Mutating a nanobody against a Streptomyces acetyltransferase

The target is an acetyltransferase (GNAT) family protein from Streptomyces sp. PsTaAH-137.

Target sequence: MNCGPNAIRTDTVGTTGLLAVERKESRDVIGYCGLIDTGRGATGEPEIAFELLKRSQRRGYATEASLAVLEWARSSGYERLWATVWDWNTASRRVLAKIGFTETDRKEVDPVRGTTLFVTLRL

Starting nanobody, numbered sequentially along the chain: QVQLQESGGGLVQAGGSLRLSCAASGTLVRLIPLGWYRQAPGKEREFVATITADGDTNYADSVKGRFTISRDNAKNTVYLQMNSLKPEDTAVYYCAVILRGGFQAPRKIVYWGQGTQVTVSS

Predicted structure:
């Protein structure tokens, strides 16, 4: 299963796994995306994950990767996904809301780095 | 699936050196951050060093200047070169996969290796 804007095969299967993010034109791999089980949620409700290499970060890739992971999760039979976001990261919180995540009252506080919000989406 | 196998541990005299290896499997290993943690008897696991996919490194204060983390993407292997070893470095050393939620969320350890014992005698 693949993540946008370009995707390649993964050797990971099941409810958690990682895929390479590959650009279509240049065929270069620019990061990873997928679902992770951090032990912080209910069984079968994984967290959406991705991280792009520094040289390949640009506006729009986060949204595209998120939508690709959502489509894959939906076709795989998941009923709920989670995401985490720093409370100070208002741009990411707006993206999450636009793609359908709802903020919950669950959070984790780090006195140095800030508060992590947990958001969720029913598929 | 990512799998991690540590090696290179053993018994060494104080002041000596060891090089730990973490062989990782999977086609995506070169794209993910990896790190080393350690656990002495009766203590919690503690951070030692990390290396990102871009090659950026970070170290615990207790090992800076003595330990060097590196990666060889052709071999899917991460190394920890440990020099000037002290008895306080005695621990089981674990390799770990450290992933980030997709909106610059904090990184979390999602996979641990089985560990390799390092014992530094005085």
């Amino acid at each position: 299963m693949n993540c946008g804007p370009n995707a390649i095969r993964t050797d990971t299967v099941g409810t958690t796994g990682l895929l390479a993010v590959e650009r279509k034109e240049s065929r270069d791999v620019i990061g990873y995306c997928g679902l992770i089980d951090t032990g912080r949620g209910a069984t079968g409700e994984p967290e959406i994950a991705f991280e792009l290499l520094k040289r390949s970060q640009r506006r729009g890739y986060a949204t595209e990767a998120s939508l690709a992971v959502l489509e894959w999760a939906r076709s795989s039979g998941y009923e709920r996904l989670w995401a985490t976001v720093w409370d100070w990261n208002t741009a990411s919180r707006r993206v999450l809301a636009k793609i359908g995540f709802t903020e919950t009252d669950r959070k984790e506080v780090d006195p140095v780095r800030g508060t992590t919000l947990f958001v969720t989406l029913r598929l | 699936q990512v799998q991690l196998q540590e090696s290179g541990g053993g018994l060494v005299q104080a002041g000596g050196s060891l090089r730990l290896s973490c062989a990782a499997s999977g086609t995506l290993v070169r794209l993910i951050p990896l790190g080393w943690y350690r656990q002495a008897p009766g203590k919690e696991r503690e951070f030692v060093a990390t290396i990102t996919a871009d090659g950026d490194t970070n170290y615990a204060d207790s090992v800076k200047g003595r330990f060097t983390i590196s990666r060889d993407n052709a071999k899917n292997t991460v190394y920890l070169q440990m020099n000037s070893l002290k008895p306080e470095d005695t621990a089981v050393y674990y390799c770990a996969v450290i992933l980030r939620g997709g909106f610059q969320a904090p990184r979390k350890i999602v996979y641990w290796g089985q560990g390799t014992q390092v014992t530094v005698s005085s």

All structures and binding effects here are computed predictions, not measurements.

The first mutant is R30S/A105P/R107Y. In the binder, CDR1 Arg30 grazes target Val29, while in CDR3 Ala105 rests on target Thr84 and Arg107 forms a salt bridge with target Glu51. The predicted consequence for complex formation is a loss. Ser30 has no stable contact, Pro105 only brushes target Trp86, and Tyr107 hydrogen-bonds to Glu51. Lost packing or charge pairing may be responsible, but the mutations cannot be separated.

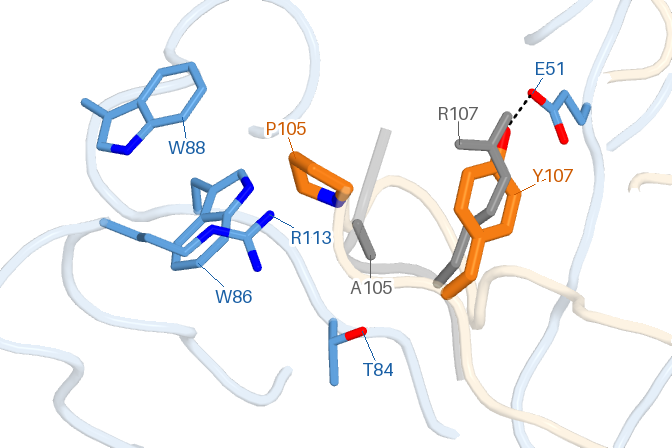
A105P/R107Y near target Glu51, Thr84 and Trp86, with old side chains gray, new ones orange and target residues blue. In every panel, a dashed line is a polar contact in that particular model; the description keeps to bonds found in a majority of the models.

G26N/R107L/K108Q alters Gly26, which grazes target Asp11, along with Arg107 and Lys108, which lies on target Thr38 near the like-charged Arg40. In silico, it should lower affinity. Gln108 packs against Thr38 and Arg40, but Asn26 and Leu107 find no steady partner. Leaving target Glu51 without a polar partner at binder position 107 probably outweighs any relief from repulsion.

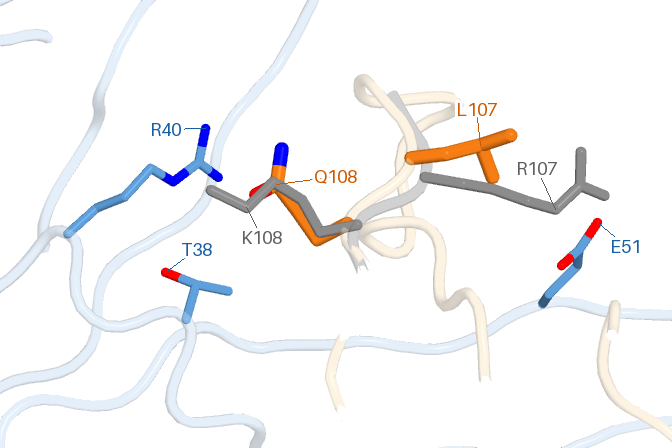
R107L/K108Q beside target Thr38, Arg40 and Glu51.

L31D/F103H replaces Leu31, which touches target Ala20 and Val29, and Phe103, which sits among target Phe50, Ser92, Val95 and Leu96. Computed binding is far weaker. No reliable pose emerges, though placing polar groups against two largely hydrophobic patches is a plausible cause.

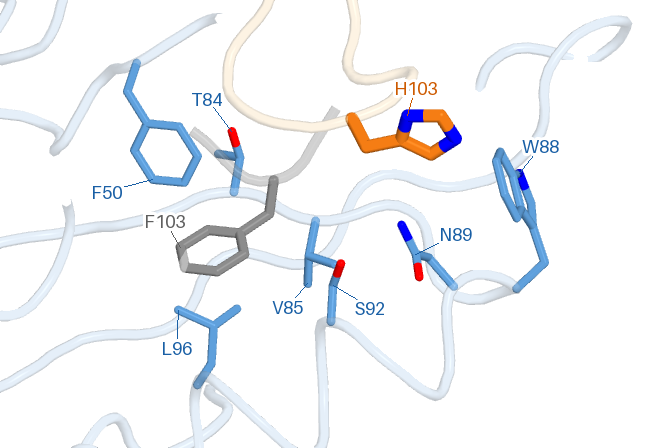
F103H laid onto the parent's pose, near target Phe50, Ser92 and Leu96.

F103L/P106W changes the same pocket-filling phenylalanine and Pro106, which lies against target Trp86. The model estimates greatly diminished binding and cannot place the binder with confidence. Leucine may fill the pocket poorly, or tryptophan may crowd the loop.

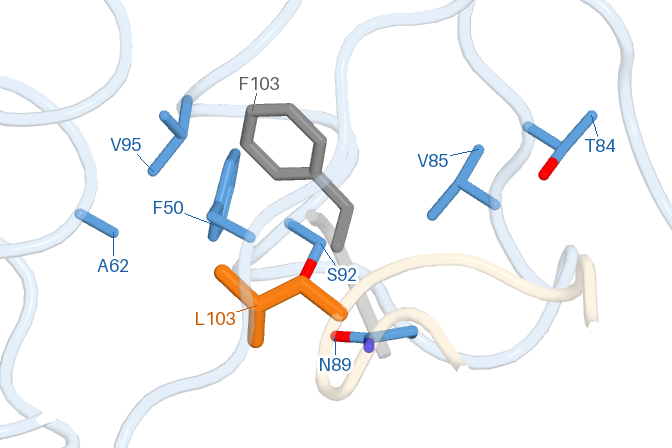
F103L among target Phe50, Val85, Ser92 and Val95.

In D56W/R100T/P106I, the outgoing CDR2 Asp56 pairs with target Lys54, and Pro106 touches target Trp86. Arg100 pairs with target Glu51 and makes backbone hydrogen bonds to target Tyr32 and Phe50. The mutant is predicted to be far less potent at binding. There is no dependable pose to inspect, but removing two salt bridges is likely costly.

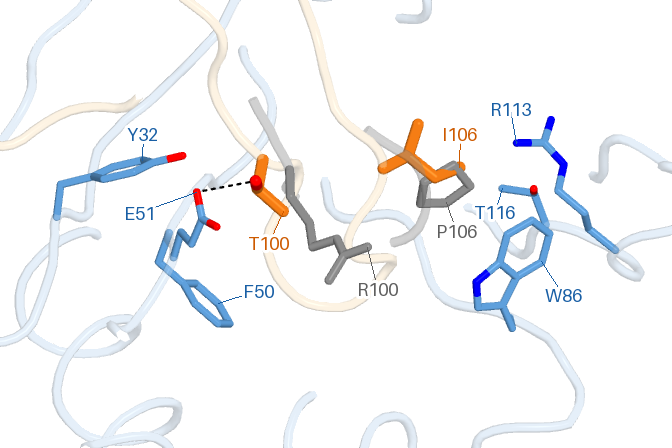
R100T/P106I with target Tyr32, Phe50, Glu51 and Trp86.

K108R/V110Y exchanges Lys108, on target Thr38, and Val110, on target Ile36. Modelled complex formation is about the same, so the starting nanobody remains the parent sequence. Binder Arg108 gains a salt bridge to target Glu108 but also lies against target Arg40, so attraction and repulsion may cancel. Tyr110 keeps the Ile36 contact.

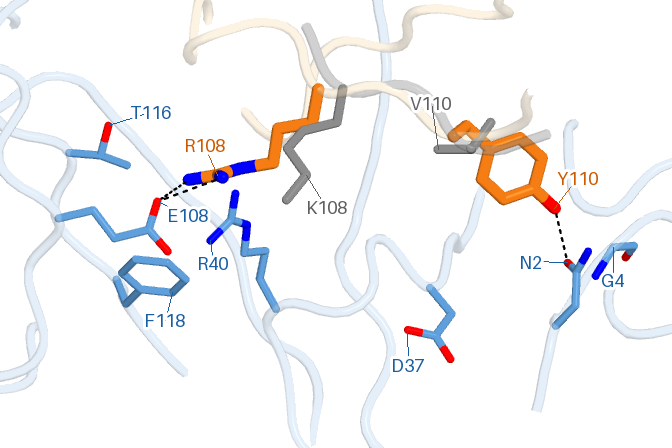
K108R/V110Y near target Asp37, Arg40 and Glu108.

L31I/P106R changes Leu31, on target Ala20 and Val29, and Pro106, on target Trp86. In silico, the pair should raise affinity, and it becomes the parent sequence. Ile31 stays hydrophobic and now meets target Val29, Gly31 and Tyr32. Arg106 retains Trp86 and forms a salt bridge with target Glu108, despite nearby Arg40. The binder's N-terminus gains hydrogen bonds to target Asp11 and Thr12, while binder Gln104 loses a backbone bond to Trp86 and Ala105 leaves target Thr84. Either the repacking or the new charge pair could explain the gain.

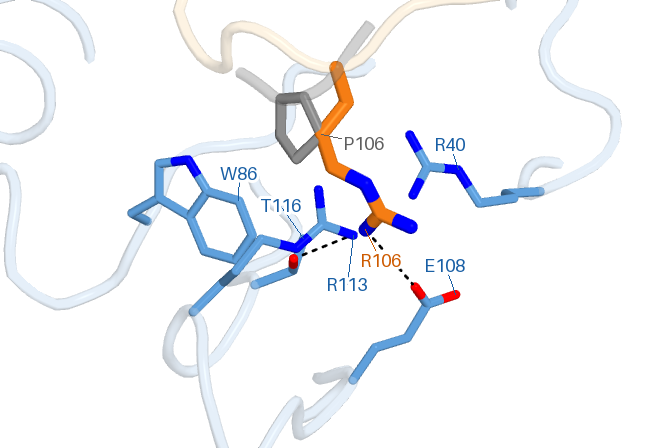
P106R with target Arg40, Trp86 and Glu108.

Next is L28H/G101Y/F103G. Binder Leu28 touches target Asp11 and Leu18 through Ala20, Gly101 skims target Ile36 and Glu47 through Phe50, and Phe103 fills its pocket. The calculation gives much weaker binding. His28 hydrogen-bonds to Asp11 and Tyr101 meets target Ile36, Thr38 and Glu47, but the pose shifts and the new N-terminal bonds vanish. Gly103 has no side chain to fill the pocket, which the added contacts probably cannot offset.

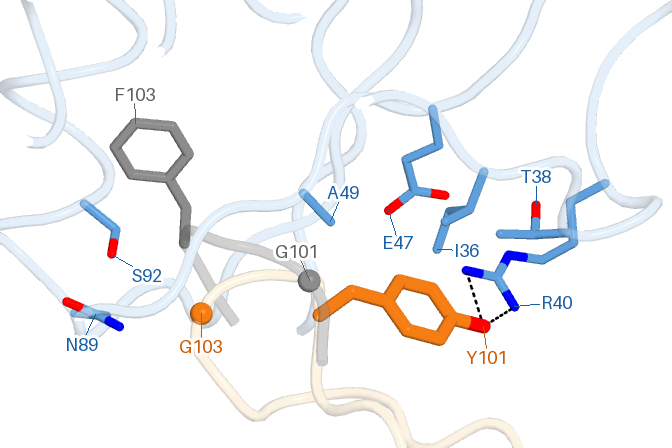
G101Y/F103G near target Ile36, Thr38, Glu47 and Ser92.

R100I/Q104S replaces Arg100, on target Tyr32 and Glu51, and Gln104, which hydrogen-bonds to target Thr84 and Thr116 and lies along Val85 and Trp86. The model estimates sharply diminished binding. Ile100 scarcely reaches Tyr32, Ser104 holds only Thr84, and the N-terminal bonds are again lost. Both sites seem to favor long side chains with polar ends.

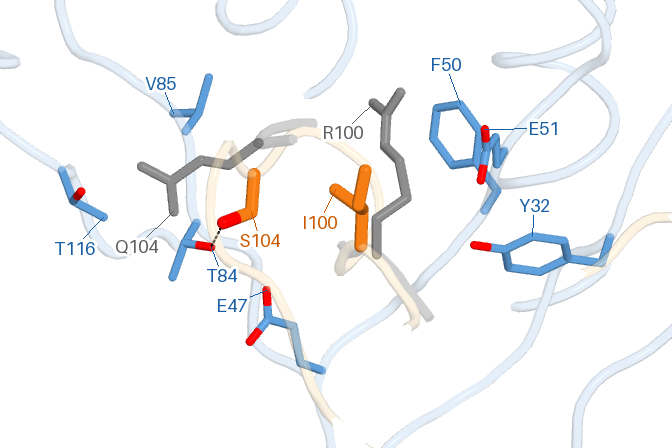
R100I/Q104S with target Tyr32, Glu51, Thr84 and Thr116.

L28F/F103L/V110R changes Leu28, on the patch around target Ala20, the pocket residue Phe103, and Val110, now on target Val13. It is expected to render the binder far less potent. In a shifted pose, Phe28 still finds packing, Arg110 just grazes target Asp37, and Leu103 has no stable contact. This again suggests that position 103 needs more than hydrophobicity, although F103L is not tested alone.

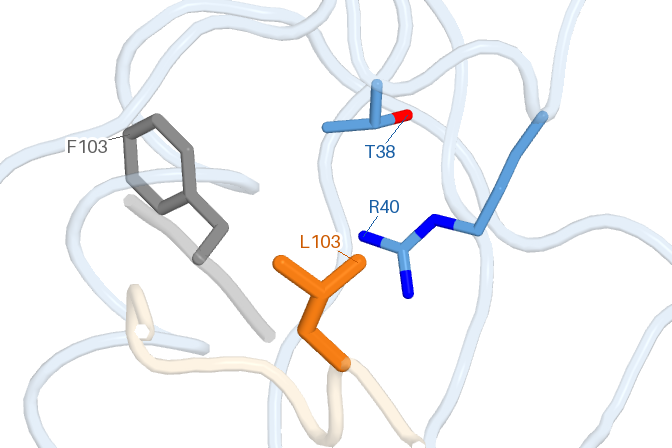
F103L, with the parent laid onto the new pose, and target Thr38 and Arg40.

L99A/R107Y/K108R alters Leu99, on target Leu18, Tyr32 and Ile36; Arg107, paired with target Glu51; and Lys108, on target Ile36 and Thr38. The predicted effect on complex formation is a gain, and this mutant becomes the parent sequence. Ala99 still touches Leu18 and Tyr32, and binder Ile32 now reaches Leu18, though the N-terminus releases target Thr12 and Val13. Tyr107 hydrogen-bonds to Glu51, while Arg108 keeps its packing and adds a salt bridge to target Glu47. That bridge may help, but R107Y and K108R each appear earlier without a gain, so context probably matters.

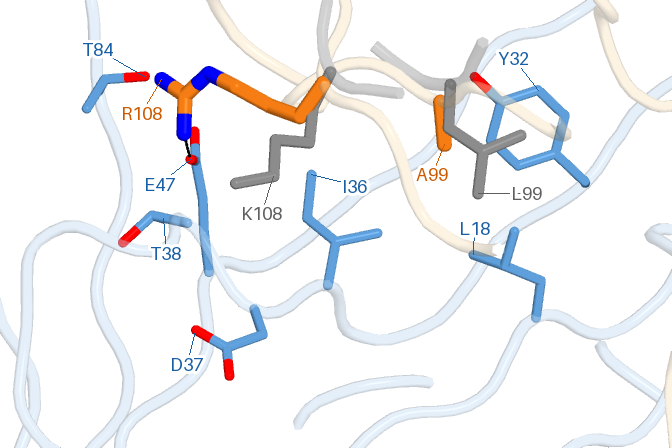
L99A/K108R with target Leu18, Tyr32, Ile36 and Glu47.

I31L/T52D/R108K reverts Ile31, on target Val29, Gly31 and Tyr32, and Arg108, paired with target Glu47, and changes Thr52, which has no steady contact. In silico, affinity should fall steeply. Leu31 returns to target Ala20 and Val29, Asp52 sits near target Glu51, and Lys108 loses the bridge and lies near target Arg40. Trading a salt bridge for two like-charge encounters is a likely cause.

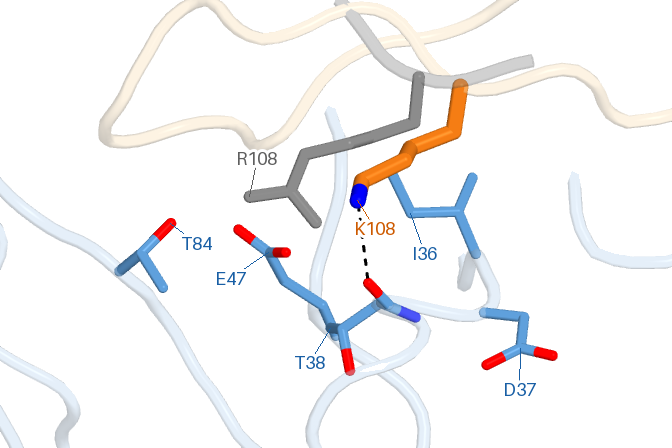
R108K near target Ile36, Thr38 and Glu47.

I32L/R108Y changes binder Ile32, on target Leu18 and Tyr32, and the Glu47-paired Arg108. Computed binding is weaker. Leu32 keeps the same partners, and Tyr108 lies on target Val13, Ile36 and Thr38 in a shifted pose. Aromatic packing apparently does not replace the charge pair.

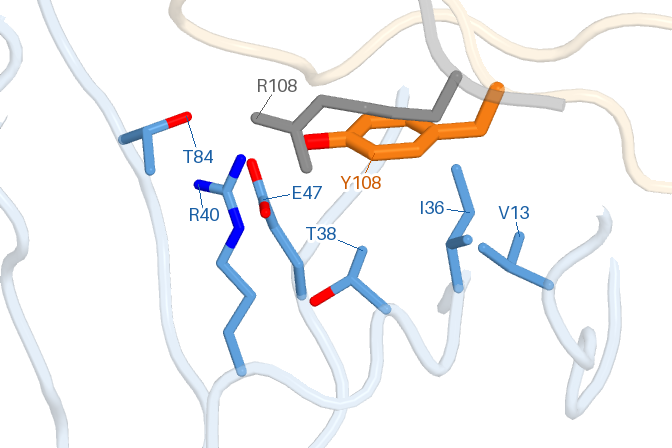
R108Y with target Val13, Ile36, Thr38 and Glu47.

R100Q/R106Y replaces Arg100, on target Tyr32 and Glu51, and Arg106, paired with target Glu108. The model estimates diminished binding. Gln100 preserves both contacts, while Tyr106 moves against target Arg113, and binder Ala99 and Gln104 lose some packing. Removing positive charge near two target glutamates may account for the decline.

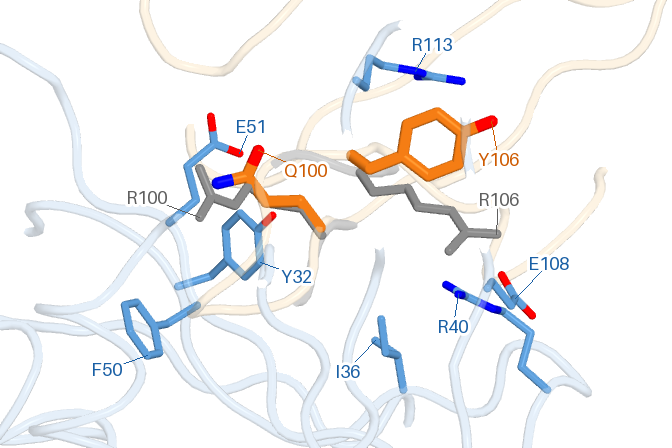
R100Q/R106Y near target Tyr32, Glu51, Glu108 and Arg113.

G26T/G101A replaces Gly26, which brushes target Arg9, and Gly101, which skims the target strand around Ile48. The binder is predicted to be about as potent as before, and the parent sequence stays. Both new side chains make only glancing contact. Backbone hydrogen bonds form to target Phe50 and Thr84, perhaps balancing the loss of the salt bridge from binder Arg106, which also escapes target Arg40.

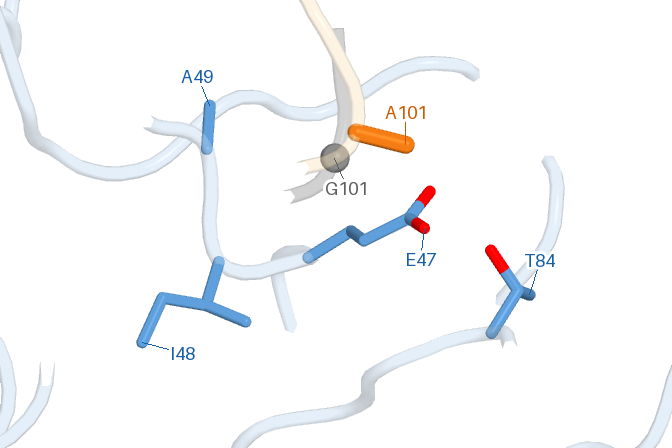
G101A beside target Glu47, Ile48, Ala49 and Thr84.

The best design overall is L31I/L99A/P106R/R107Y/K108R. It is predicted to bind far better than the starting nanobody, with moderate confidence in the modelled interface.

Final sequence: QVQLQESGGGLVQAGGSLRLSCAASGTLVRIIPLGWYRQAPGKEREFVATITADGDTNYADSVKGRFTISRDNAKNTVYLQMNSLKPEDTAVYYCAVIARGGFQARYRIVYWGQGTQVTVSS

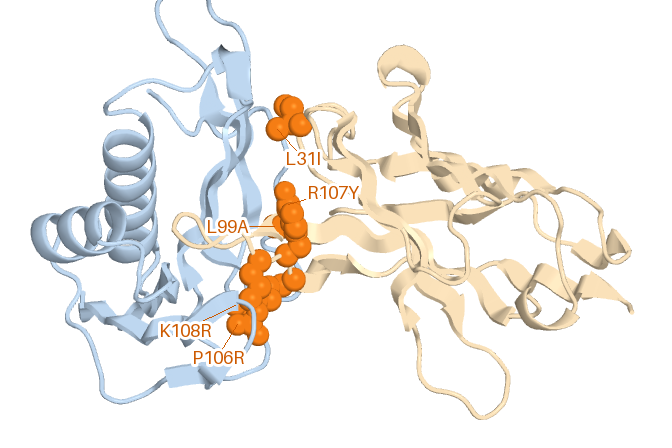
The final complex, with the target pale blue, the binder pale orange and side chains that differ from the start as orange spheres.

The predictions favor an interface carried by CDR3, with Phe103 in the pocket lined by target Phe50, Val85, Val95 and Leu96. Around it, they favor long polar side chains: Arg100 at target Tyr32 and Glu51, Gln104 at target Thr84 and Thr116, Arg106 toward target Glu108, and Arg108 toward target Glu47. Binder position 107 appears to need a hydrogen-bond donor for Glu51. Modest hydrophobic residues, Ile31, Ile32 and Ala99, cover the patch around target Tyr32, while binder Asp54 and Asp56 meet target Lys54.

The predictions disfavor replacing Phe103, shortening Arg100 or Gln104, exchanging Arg108 once it pairs with Glu47, and placing acidic residues at binder positions 31 or 52. Because every mutant combines several mutations, each of these single-position preferences is an inference.